Q: How does a binder grip a surface where oily side chains lie next to glutamates, covering the first without stranding the charges of the second? The target is a Myxococcia protein, the peptidase M17 leucyl aminopeptidase N-terminal domain-containing protein, and the binder is a nanobody, numbered sequentially rather than by an antibody scheme.

Target sequence: MSRRARIDVEVANLRRLDDCPGDLLILTVFADERPLPGLAGLADWRLCGALSRWFLEGFVTGEAGERVLYPTRGRLSHPKLFLLGLGPRAQHRTDRACLLAREGMAAAIALGAARITCGLFGMERLPTPLERSVPELLATLTADPALELLTLTVEAPLVDRVKEITGMARQA

Starting nanobody: QVQLVESGGGLVQAEGSLRLSCLVSGDISNIYAMGWYRQAPGKQREFVARINSRGSTKYADSVRGRFTISKDNSKKTLYLQMGSLQPEDTAVYYCRLLASGDYWGQGTQVTVSS

Computed backbone of the complex, before any changes:
């Protein structure tokens, strides 16, 4: 019987993030959304605006598939931050989110991460119902047996719904 | 122990050209972006150009059309081809690497005489 990663669902805020036992945090950003919203903005505040400065300078743009690794040096509970570009909001689709999730997880695992925290890769912005998109995302995120823990961070109104979806997926 | 070593700086007359090189050494598993910054005397360090792992380039407006960034992955070397140089381009040029860390070189002086 193959090992299955544990999946936790948490509210996307700094307090819950500080309590997450994670090796690496994946933060996703759209190329055309500023200031950085949600958990990305909160994490940036903890990092003294480092992420926003990269975008202001043009060193990082948020183009689809762009990846940046940043050591958090104790400013976040996760020692490593993996910034992943989603591209323009208008071009985002479920298949793109899953592709970016697969590439992001592969890169994170190649860095030696076994306990990974991430959001929904922008699927909450799409018209596809979460009951349809989140199971596909979970299958993608948990495909590698090297993963021990996946923590999904979601906005407070979505937590109960995502917990329900995750629970049903694990029963199958 | 990642090291970035810039070379190719020097004195050049206005409208001249230079090519800067940045040799990357050390144990680097993934390179996500490489770029150039510059700092003129009494000014803040400013962005010049970068190339990311997907080959996408971006330039500061002040150098667009005159400078070209490129890389040679087999030699682990980043280049900045600088053309149509002006006295305002006089600065120390720094190589920057985002990989499994955020690394900076020691800089190379470029001086453009009028």

A: In general, it needs nonpolar cover for one and polar partners for the other. All structures and binding outcomes here are computed, not measured.

Q: The binder's Ser56, in CDR2, hydrogen-bonds to target Glu63. Would I regret ordering p.Ser56Asn?

A: Not really; predicted binding is about unchanged. Asn56 keeps the bond and also rests against Glu63, so the two polar residues seem to do the same job. The starting sequence remains the working design.

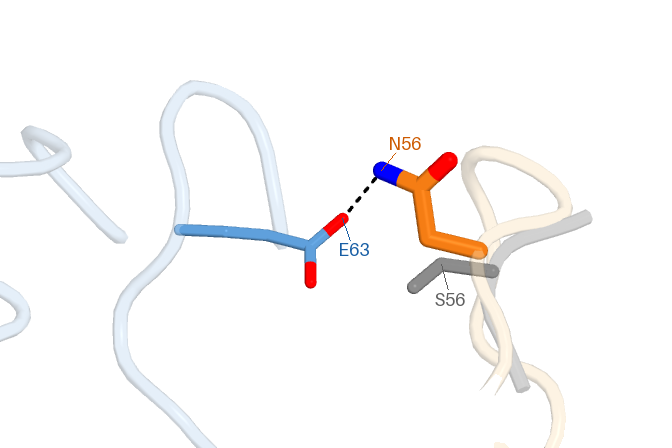
The p.Ser56Asn edit beside target Glu63, with the old side chain gray, the new one orange and target residues blue. Dashes in these pictures mark polar contacts in a single prediction; some don't hold up in repeat predictions, and the text doesn't count them.

Q: Ser100, in CDR3, grazes target Leu69. Would p.Ser100Asn outcompete the working design?

A: Yes, it is predicted to, and the edit is kept. Asn100 brushes target Leu69 and Pro71, contacts too light to explain the gain well.

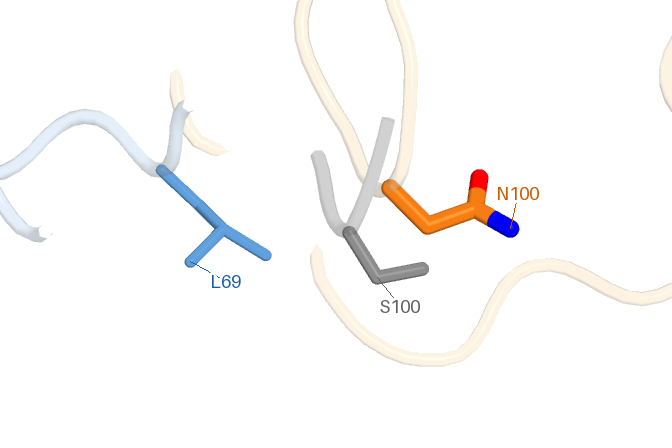
The p.Ser100Asn edit near target Leu69.

Q: Back to Ser56 and its bond to target Glu63. True or false: p.Ser56Leu would favor binding.

A: False; it is expected to disfavor binding. Leucine touches Glu63 but cannot hydrogen-bond to it, and binder Arg50 loses its links to target Thr61 and Glu66. This spot probably needs a donor, which serine and asparagine both supply.

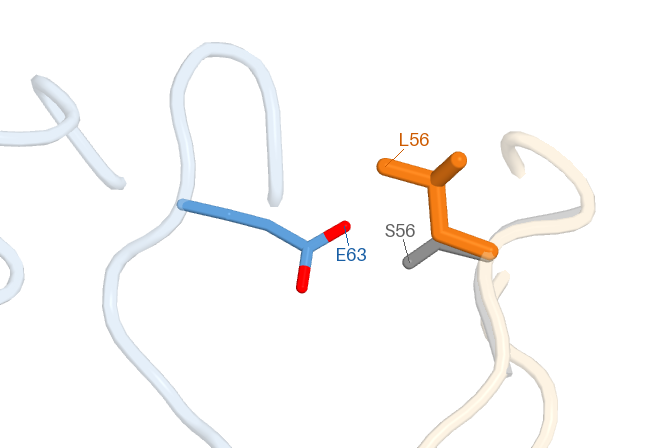
The p.Ser56Leu edit beside target Glu63.

Q: Arg96, in CDR3, forms a salt bridge with target Glu57 and lies against Phe59. Is p.Arg96Tyr an order I'd regret?

A: Probably; modelled binding gets worse. Tyr96 still meets Phe59 and hydrogen-bonds to target Trp54, but the pose shifts and the contacts rearrange. The new bonds apparently cannot replace the charge pair.

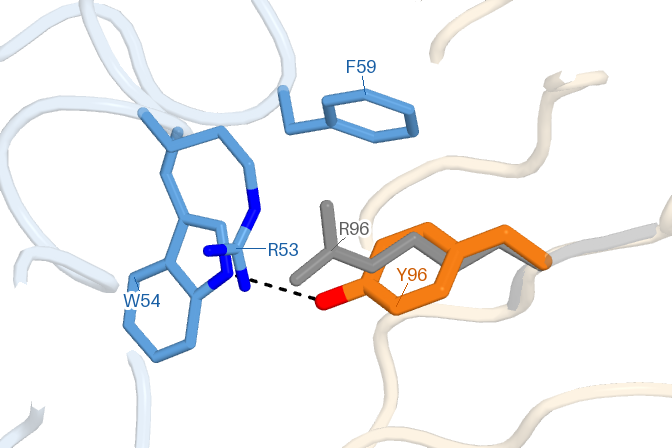
The p.Arg96Tyr edit with target Arg53, Trp54 and Phe59, the old binder laid onto the new pose.

Q: Tyr32, in CDR1, covers target Arg67, Val68, Leu69 and Phe82. Would p.Tyr32Trp beat the working design?

A: Yes, by a large predicted margin, so it carries forward. Surprisingly, Trp32 has no steady target contact. Binder Ile31 settles onto Arg67, Val68 and Leu69 instead, while binder Asn52 loses its bond to target Glu63. The bigger ring may rearrange the loop, presenting isoleucine to this largely nonpolar strand.

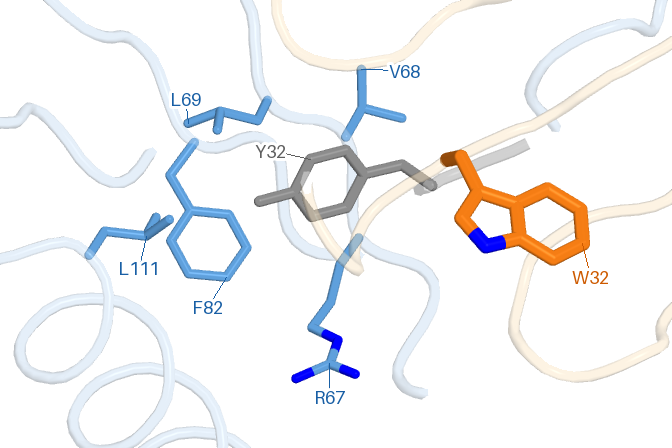
The p.Tyr32Trp edit with target Arg67, Val68, Leu69, Phe82 and Leu111.

Q: Ser53, in CDR2, makes no lasting contact with the target. True or false: p.Ser53Ala would help binding.

A: False; the prediction is far worse, with no reliable placement of the binder. Contacts don't explain this, though the hydroxyl might support the loop's shape.

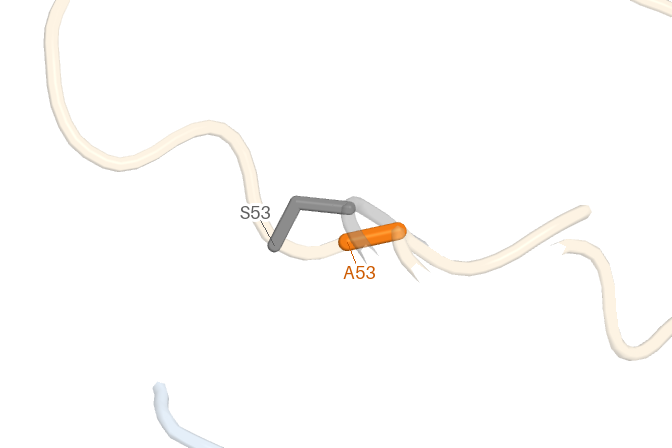
The p.Ser53Ala edit, with no target residue close enough to draw.

Q: Gly35, at the end of CDR1, just reaches target Phe59. Would I regret p.Gly35Tyr?

A: Probably; predicted binding falls sharply, and no convincing complex emerges. Glycine likely leaves room for Phe59 that a tyrosine ring would fill.

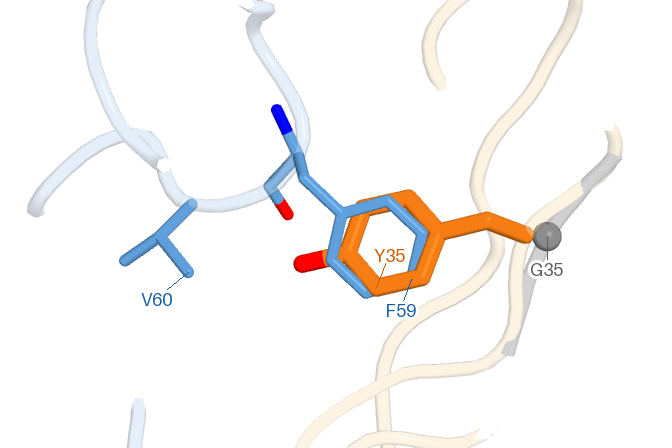
The p.Gly35Tyr variant laid onto the earlier design's pose, with target Phe59 and Val60.

Q: In the working design, Asn100 now rests on target Leu69 and shares a backbone-to-backbone hydrogen bond with it. Would p.Asn100Gly win in competition?

A: No, it is expected to lose. The backbone bond survives, but the packing on Leu69 goes, and binder Leu98 slips off target Tyr70. Glycine may leave the loop too flexible.

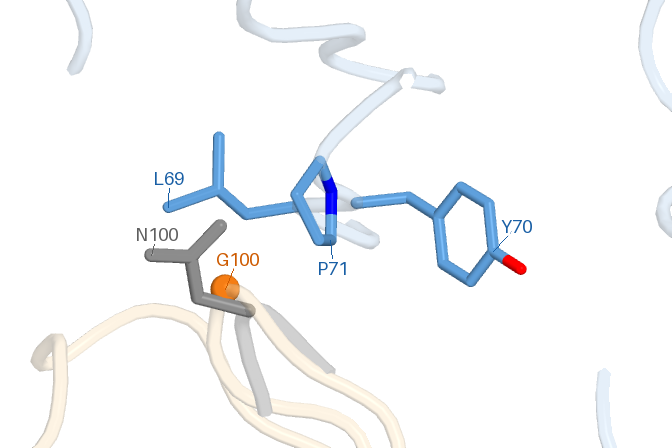
The p.Asn100Gly edit with target Leu69, Tyr70 and Pro71.

Q: Take the same Asn100, bonded to and resting on target Leu69. True or false: p.Asn100Arg would favor binding.

A: False; computed binding is weaker. Arg100 keeps both interactions, yet binder Ile31 loses Leu69, and binder Arg50 loses its bond to target Thr61. A long, charged side chain may unsettle the fit. Asparagine stays.

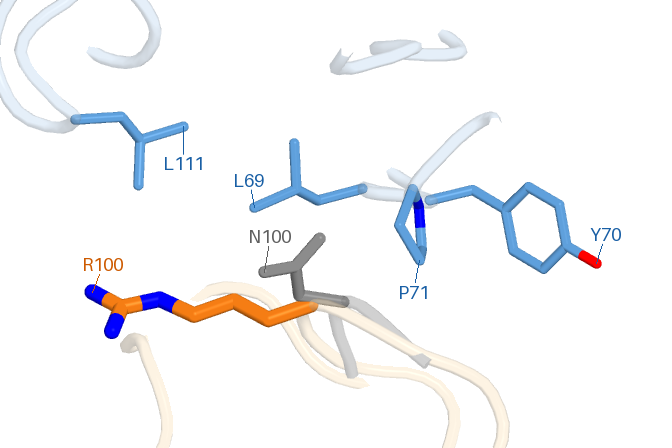
The p.Asn100Arg edit with target Leu69, Tyr70, Pro71 and Leu111.

Q: Ala33, in CDR1, sits against target Phe59. Would I be sorry to order p.Ala33Ile?

A: No, it improves predicted binding and joins the working design. Ile33 reaches target Val60 and Glu66 as well as Phe59, and binder Asn52 gains hydrogen bonds to Glu63 and Glu66. The branched side chain probably fills space that alanine leaves empty.

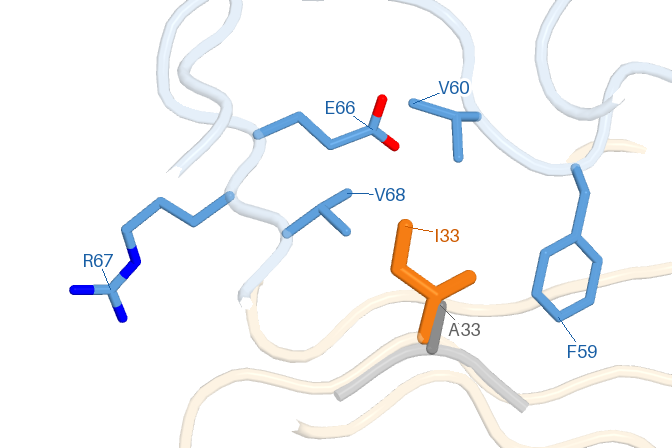
The p.Ala33Ile edit with target Phe59, Val60, Glu66, Arg67 and Val68.

Q: Arg50, in CDR2, lies on target Phe59, hydrogen-bonds to its backbone and to Thr61, and forms salt bridges with Glu63 and Glu66. Would p.Arg50His outcompete the working design?

A: No, it is predicted to lose badly. His50 retains only the Phe59 interactions, and binder Asn52, Lys58 and Leu98 each lose a contact too. Shorter and mostly neutral, histidine seems unable to serve this acidic loop.

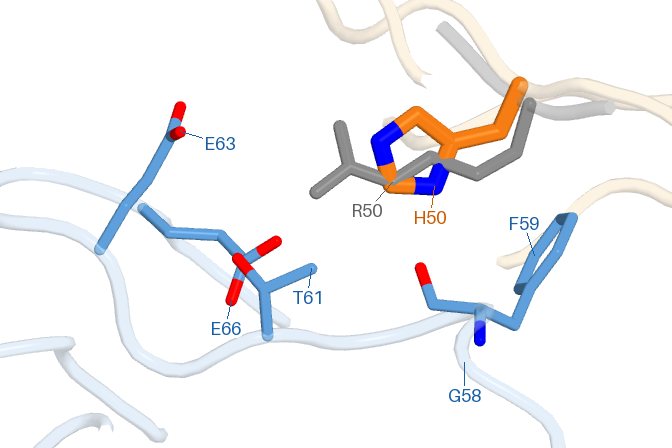
The p.Arg50His edit with target Gly58, Phe59, Thr61, Glu63 and Glu66.

Q: Arg96 still pairs with target Glu57 and touches Phe59. True or false: p.Arg96Val would strengthen binding.

A: False; the modelled binding weakens. Val96 nestles against target Trp54 and Phe59, and binder Asp102 also meets Trp54, but the salt bridge is gone. As with tyrosine, other contacts don't seem to compensate.

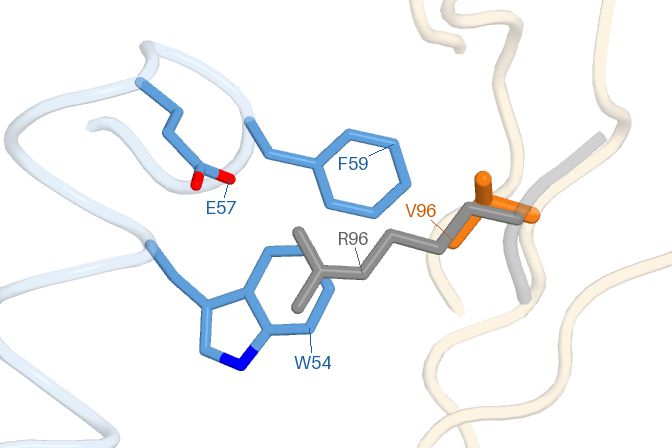
The p.Arg96Val edit with target Trp54, Glu57 and Phe59.

Q: Asn52, in CDR2, hydrogen-bonds to target Glu63 and Glu66. Is p.Asn52Ser something I'd regret?

A: Not really; expected binding is much the same. Ser52 only skims Glu63, and binder Arg50 loses its links to target Thr61 and Glu63. The contacts don't show why this costs so little. The working design keeps Asn52.

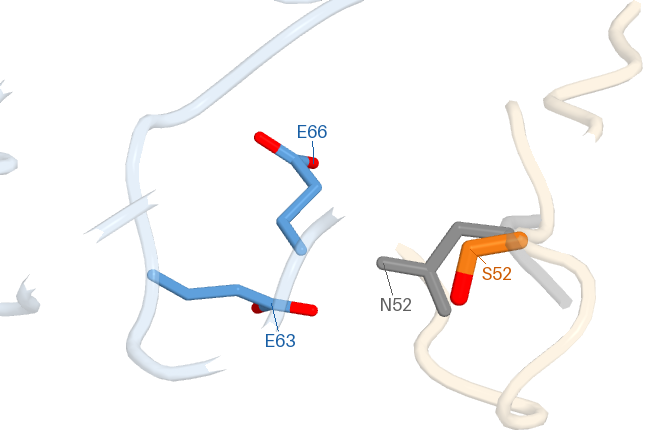
The p.Asn52Ser edit with target Glu63 and Glu66.

Q: Would p.Asn52Thr, at that same partner of target Glu63 and Glu66, outcompete the working design?

A: Plausibly not; they look evenly matched in the prediction, and Asn52 stays. Thr52 hardly contacts Glu66, binder Arg54 moves from target Gly65 to Arg67, and binder Ile31 loses target Leu69. Both variants suggest that the asparagine's bonds are dispensable.

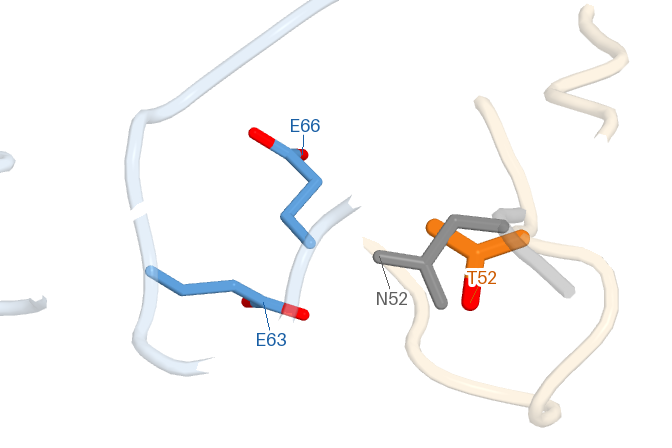
The p.Asn52Thr edit with target Glu63 and Glu66.

Q: Consider Arg96 again, bridging to target Glu57 and lying on Phe59. True or false: p.Arg96Met would favor binding.

A: False; predicted binding is far worse. Met96 keeps the Phe59 contact without the salt bridge, and binder Asn52 loses its bond to target Glu66. Aromatic, branched and long flexible replacements all fall short, which points to the charge.

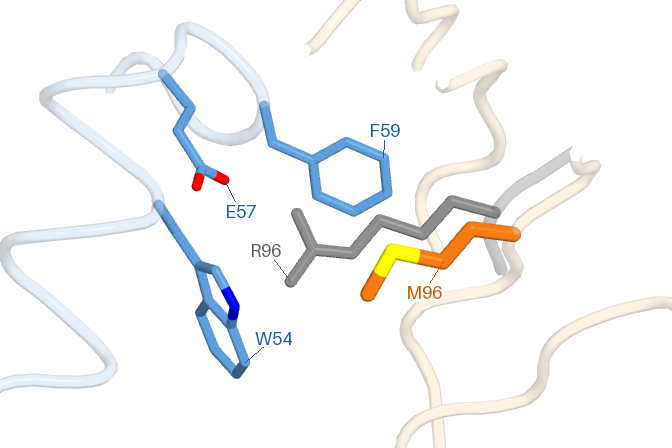
The p.Arg96Met edit with target Trp54, Glu57 and Phe59.

Q: Which design is best overall?

A: The one carrying p.Tyr32Trp, p.Ala33Ile and p.Ser100Asn. It is predicted to bind far better than the start, with a confidently modelled interface.

Final nanobody: QVQLVESGGGLVQAEGSLRLSCLVSGDISNIWIMGWYRQAPGKQREFVARINSRGSTKYADSVRGRFTISKDNSKKTLYLQMGSLQPEDTAVYYCRLLANGDYWGQGTQVTVSS

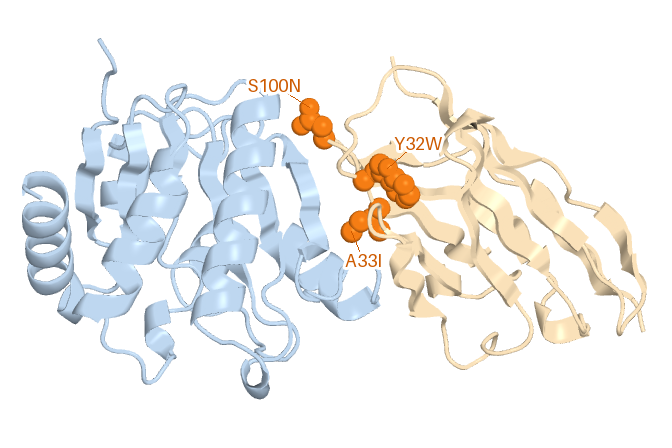
The whole final complex, with the target pale blue, the binder pale orange and side chains that differ from the start as orange spheres.

Q: So what does this target want from a binder?

A: The predictions favor a close fit around target Phe59, provided by binder Ile33, Tyr37, Phe47 and Leu98, with Gly35 leaving room. They favor arginines alongside it: binder Arg96 for target Glu57, and binder Arg50 for Glu63 and Glu66. Along the target strand from Arg67 to Leu69, they favor nonpolar cover from binder Ile31, apparently helped by Trp32, and a compact asparagine at binder position 100.

Binder position 56 seems to need a hydrogen-bond donor, while position 52 accepts any of the small polar residues tried. The predictions argue against giving up either arginine's charge, adding bulk at 35, putting leucine at 56, using glycine or arginine at 100, or removing the Ser53 hydroxyl, even though it has no steady contact with the target.